Engineer: How does a small protein cover an exposed strand edge, satisfying its backbone hydrogen bonds while suiting the mixed polar and nonpolar side chains around it? The target is a TonB C-terminal domain-containing protein from Alphaproteobacteria, and the design is a 71-residue minibinder.

Target: MLHLIAMAAAAVSSASTIQAAPAPALTRVEWVATPTGQDIANVYPPTAVAAGKSGAVLLDCKVATEGSLEACQVEIEDPVGLEFGLAALELAPLFKMAAKAPDGSDVAGRTIRIPIMFQIVTTGD

Starting binder: MSRAEREVEKMRRYLPLYEDPMDEEDREEFLEKAYEAISRFLRRKSSKEKAYEFWIEVGGVEYPFVVREID

Analyst: All structures and binding outcomes here are computed by a model, not measured. The binder's second strand pairs with target residues M117 to T123, with its first strand and first helix on either side. Each round alters the best design so far, the parent sequence. Residues are the binder's unless I call them the target's.

Engineer: What does L17F+V66E do?

Analyst: Computed binding goes down sharply. In the parent, helix residue L17 rests against target I76 and D78, and strand residue V66 against target I40 and F118. The variant has no reliable pose, but burying a carboxylate in that second, nonpolar patch is a plausible cost.

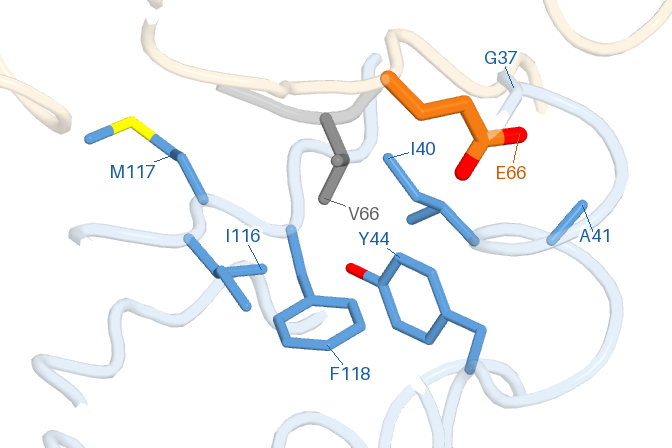
V66E near target I40 and F118, with the old side chain gray, the new orange and target residues blue. Only one of the repeated predictions is pictured each time, with dashes for its possible hydrogen bonds; only those that persist from model to model count as bonds in the text.

Engineer: And Y63W+I70Y, on the second strand?

Analyst: The predicted effect is negative. Y63 normally touches target P115, while I70 meets target I120 and T122. Larger rings may fit poorly, though the new placement is too uncertain to tell.

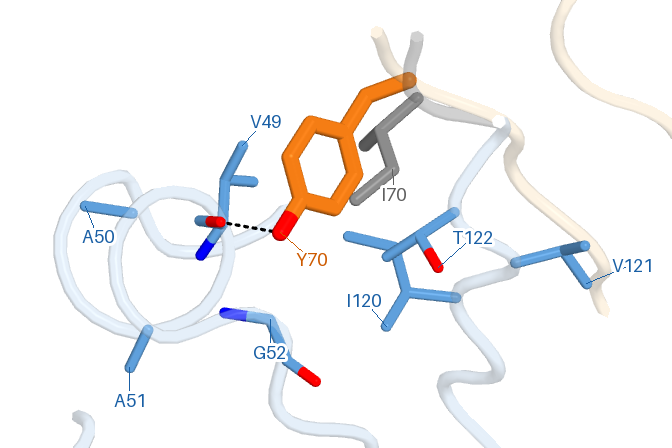
I70Y near target V49, I120 and T122.

Engineer: What about L15Y+V61S+R68W?

Analyst: It is expected to reduce affinity greatly. The parent's L15 contacts target M117, V61 grazes target T27, and R68 lies against target A41, Y44 and I120. Aromatic bulk could crowd 15 or 68, but there is no dependable structure to check.

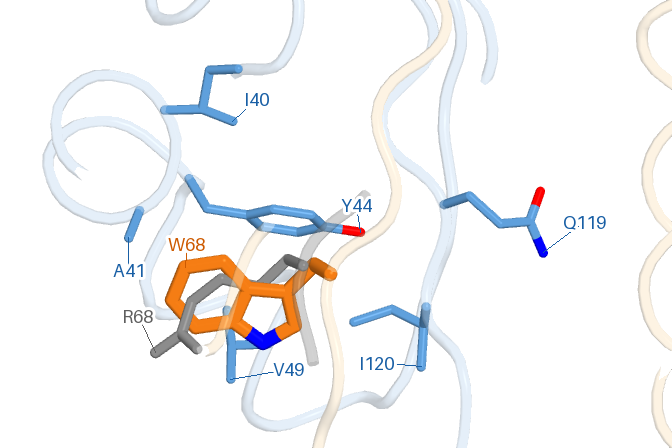
R68W near target A41, Y44 and I120.

Engineer: How does L17M+D71H fare?

Analyst: It is predicted to be harmful. A flexible chain replaces the branched leucine beside target I76, while terminal D71 only brushes target T122 to begin with. With the new pose unresolved, the cause is unclear.

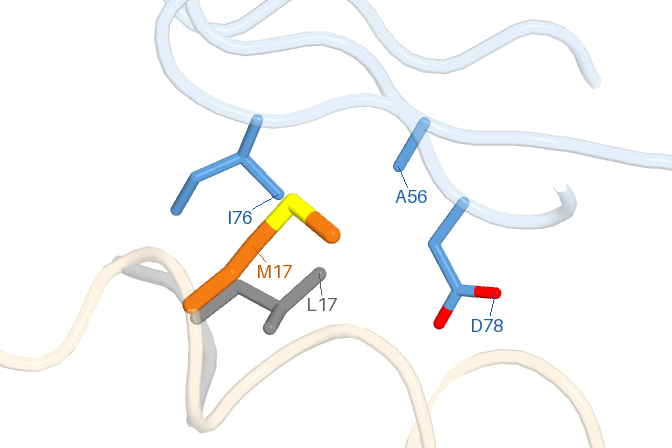
L17M near target I76 and D78.

Engineer: Y18V+G60E?

Analyst: Computed binding goes down. Helix residue Y18 hydrogen-bonds to the backbone of target V57 and covers target L58, P115 and M117; loop residue G60 is peripheral. Valine probably lacks the reach, although its contacts are uncertain.

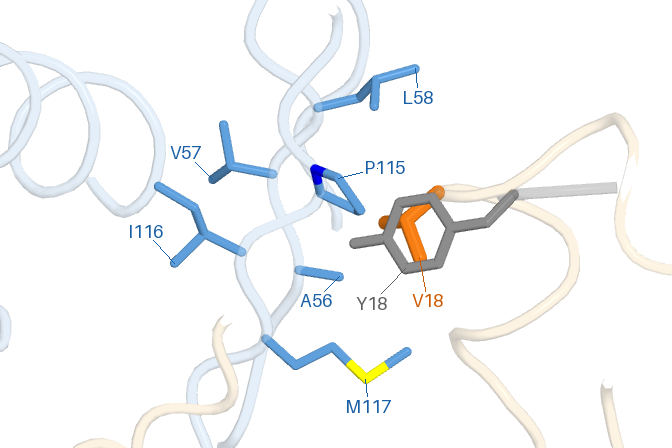
Y18V near target V57, P115 and M117.

Engineer: What happens with E69L+I70R, near the C-terminus?

Analyst: The pair is expected to reduce affinity. Leucine cannot reproduce E69's side-chain hydrogen bond to target T123, and position 70 acquires a charge near target I120. No trustworthy pose helps separate those effects.

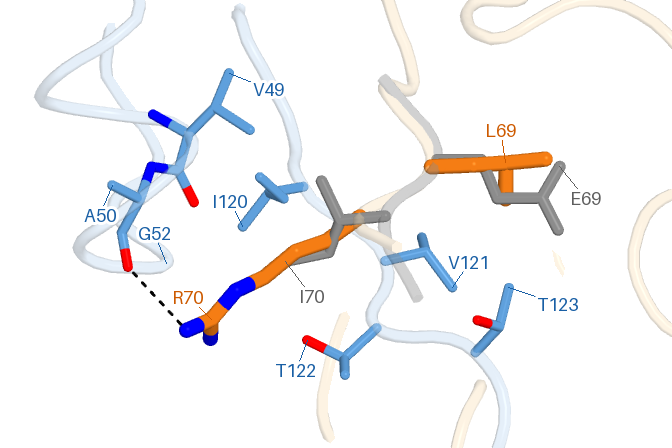
E69L+I70R near target V49, I120 and T123.

Engineer: And M11V+F65R?

Analyst: The predicted effect is strongly negative, so the starting design remains the parent. There, M11 leans on target Q119 and F65 on target M117. The variant's placement is unreliable, but shortening one side chain and charging the other could disrupt that packing.

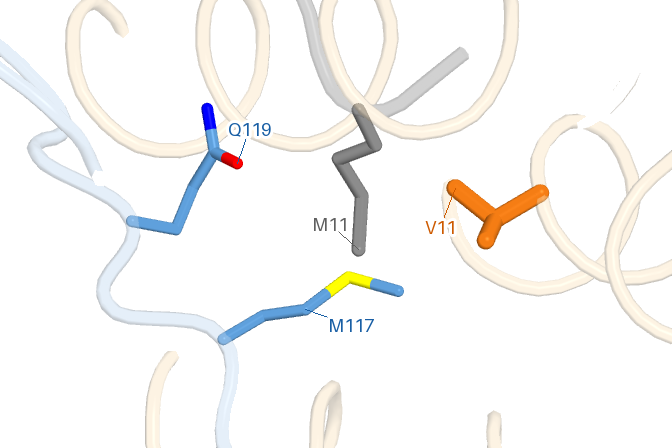
M11V, laid onto the parent's pose, near target M117 and Q119.

Engineer: What of E53L+E62Q+F65L, across both strands?

Analyst: Computed binding goes up greatly, and this becomes the parent sequence. Both glutamates hardly engage the target. In their place, L53 nestles against target P35, I40 and F95, and Q62 contacts target R28 and hydrogen-bonds to target W31 and the V29 backbone. L65 keeps the contact with target M117. Leucine plausibly suits the nonpolar patch, and an amide can donate a hydrogen bond where a carboxylate cannot, but no substitution is isolated.

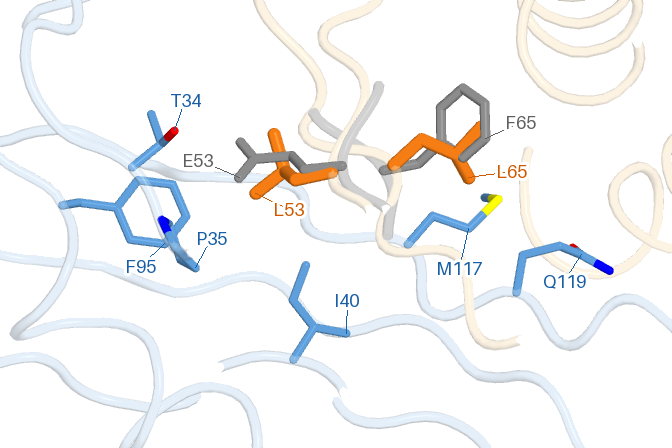
E53L+F65L near target P35, I40, F95 and M117.

Engineer: What about P21L+R68I?

Analyst: It is expected to enhance affinity substantially, and both substitutions enter the parent. Helix residue L21 reaches target P115, where proline has no steady contact. I68 gives up target A41 but retains target Y44, I120 and the strand pairing. Added nonpolar contact and less buried charge may both help, despite a lost salt bridge between R13 and target D78.

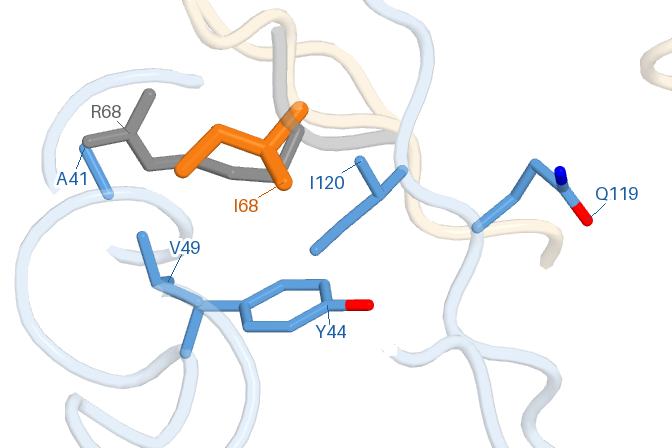
R68I near target A41, Y44 and I120.

Engineer: K50A+V61R+I70R?

Analyst: The set is predicted to be harmless but no better, so the parent stays. Loop position 50 still has no steady contact, and R61 settles against target T27. R70 keeps the strand pairing and target I120, trading target T122 for packing on target V49 and hydrogen bonds to the target's V49 and A50 backbone. That exchange may roughly balance.

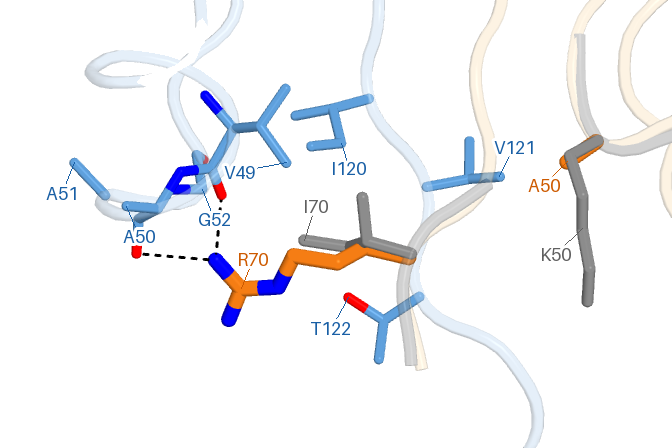
K50A+I70R, with target V49, A50 and I120.

Engineer: How does Y18F+V66A compare?

Analyst: Computed binding is about level, and neither is kept. F18 loses hydrogen bonds to the backbone of target V57 and I116 but still covers target P115 and M117. A66 loses target F118 while keeping target I40 and the strand pairing. The ring at 18 may matter more than its hydroxyl.

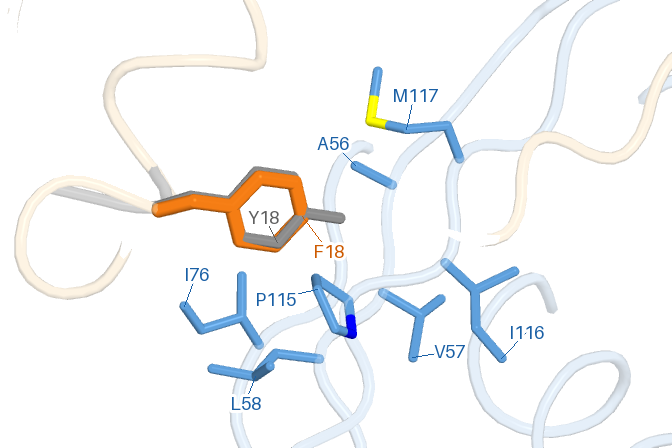
Y18F near target V57, P115 and M117.

Engineer: And Q62E+I68R, restoring two starting residues?

Analyst: The predicted effect is negative. E62 still bonds to target W31 but loses target R28 and the backbone bond to target V29, consistent with a missing amide donor. R68 regains target A41, while L53 loses target P35 and F95. Either reversal could be responsible.

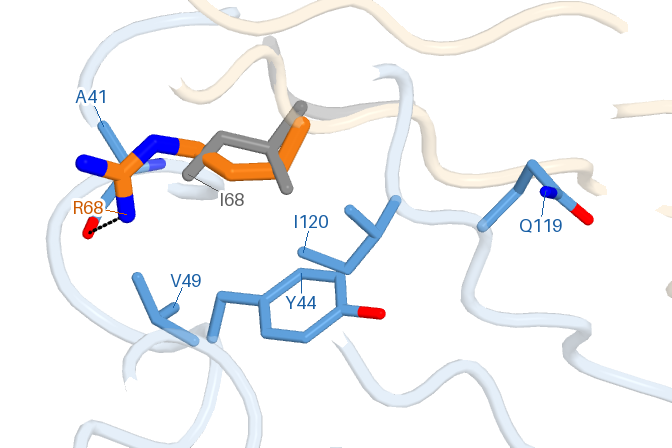
I68R near target A41, Y44 and I120.

Engineer: What does W55F+I70R do?

Analyst: Predicted affinity is essentially unchanged, and the parent stands. On the first strand, F55 touches target W31, T34 and F95 just as tryptophan does, suggesting a smaller ring suffices. R70 again reaches the backbone of target V49 and A50.

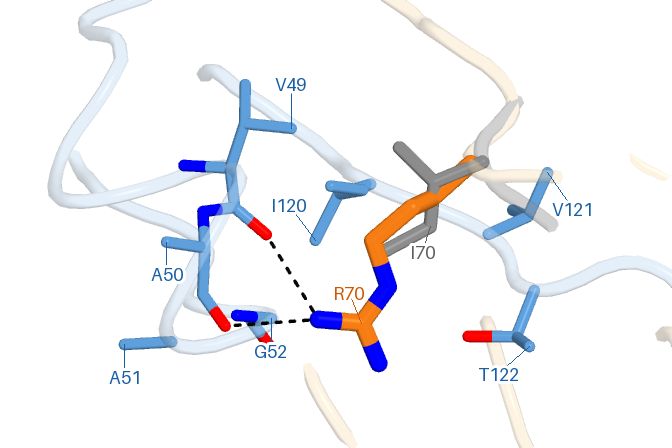
I70R near target V49, A50 and I120.

Engineer: L17P+L53P?

Analyst: Computed binding goes down steeply. P17 still meets target I76 and D78, but position 53 shifts from target P35 and F95 to target T36 and I40, and P64 loses target P115. Proline lacks a backbone NH, so it may distort the helix, the strand or both.

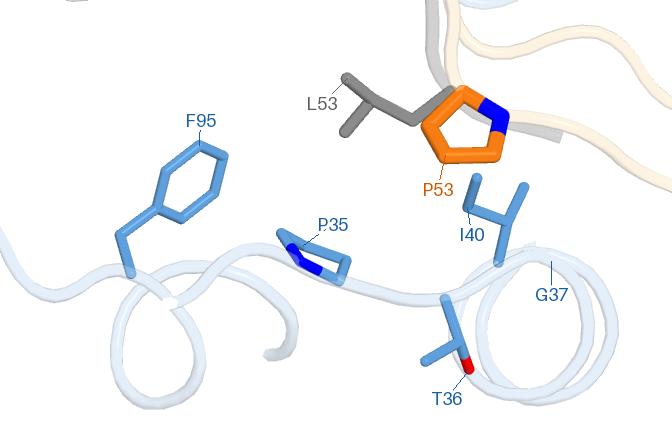
L53P near target P35, T36, I40 and F95.

Engineer: How about L17W+V66R?

Analyst: It is predicted to be very harmful. W17 adds a hydrogen bond to target D78, and R66 adds one to the target I40 backbone, yet L15 loses target M117 and L53 loses target F95. As with glutamate at 66, burying charge beside target I40 and F118 may be costly, although both rounds also enlarge residue 17.

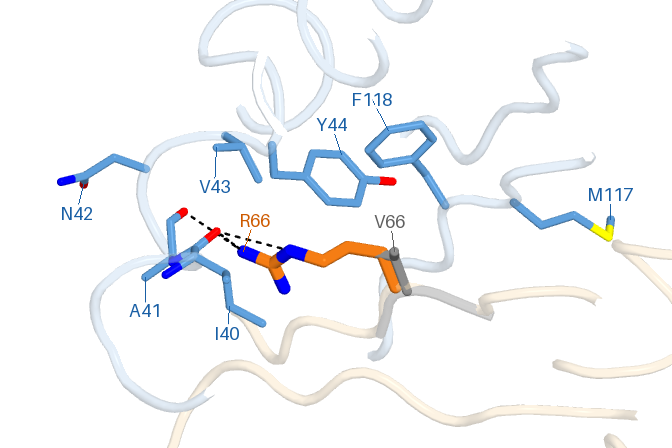
V66R near target I40, V43 and F118.

Engineer: And R3L+E7A+M11Q, along the first helix?

Analyst: The predicted effect is neutral, leaving the parent in place. Position 3 loses its hydrogen bond to the target T122 backbone, and position 7 its bonds to target Q119. Q11 forms a new one to target Q119, perhaps compensating.

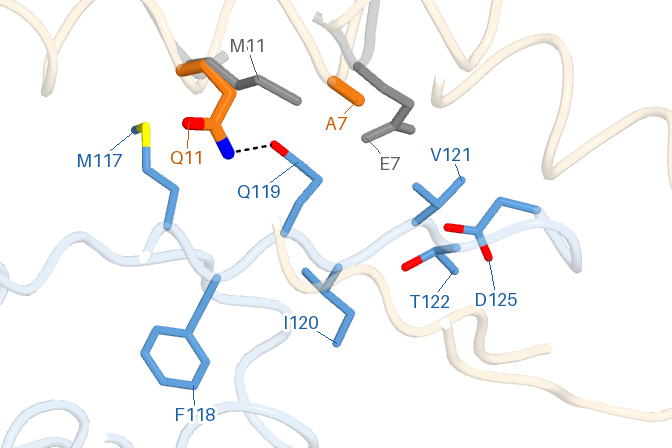
E7A+M11Q near target M117, Q119 and V121.

Engineer: What comes of Y18N+A51Q+Q62R?

Analyst: It is expected to reduce affinity severely. N18 touches only target L58, abandoning tyrosine's broad packing and its bonds to the target backbone. R62 loses the hydrogen bonds to target V29 and W31, while Q51 keeps alanine's contacts with target G37, I40 and A41. The losses at 18 and 62 are the likelier causes.

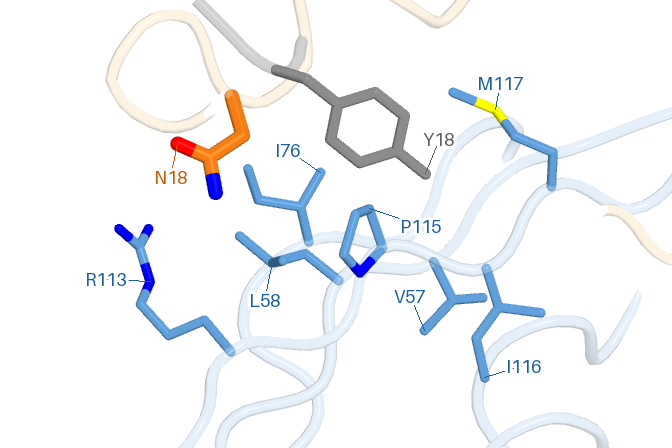
Y18N near target L58, P115 and M117.

Engineer: Which design is best overall?

Analyst: The one carrying P21L+E53L+E62Q+F65L+R68I. Its interface is modelled with confidence, and its predicted binding is far better than the starting design's.

Final binder: MSRAEREVEKMRRYLPLYEDLMDEEDREEFLEKAYEAISRFLRRKSSKEKAYLFWIEVGGVQYPLVVIEID

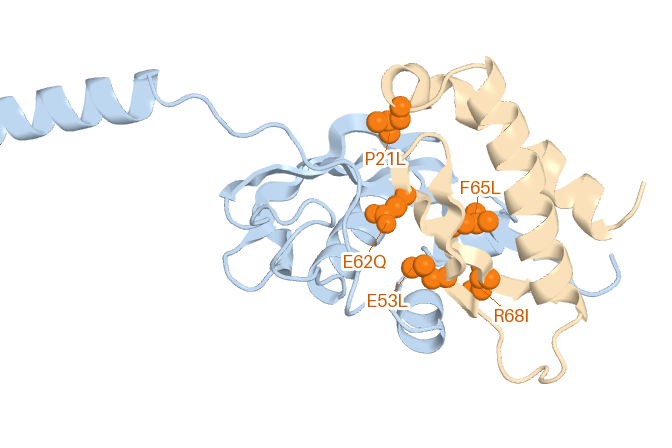
The final complex, with the target pale blue, the binder pale orange and side chains that differ from the start as orange spheres.

Engineer: So what does this target want from a binder?

Analyst: The predictions favor a strand whose positions 64, 66, 68 and 70 pair with the backbone of target M117 to T123. Around it they favor nonpolar side chains: valine or alanine at 66 by target I40, isoleucine at 68 by target Y44 and I120, and leucines at 21, 53 and 65, by target P115, F95 and M117 respectively. They also favor aromatic rings at 18 and 55, and a neutral amide at 62 for target V29 and W31. Position 70 can accept arginine in the final background, and the start of the first helix tolerates change.

They disfavor charge at 65 or 66, large rings at 17 or 68, a small residue at 18, and proline at 17 or 53. Because the substitutions come in groups, each of these preferences is an inference.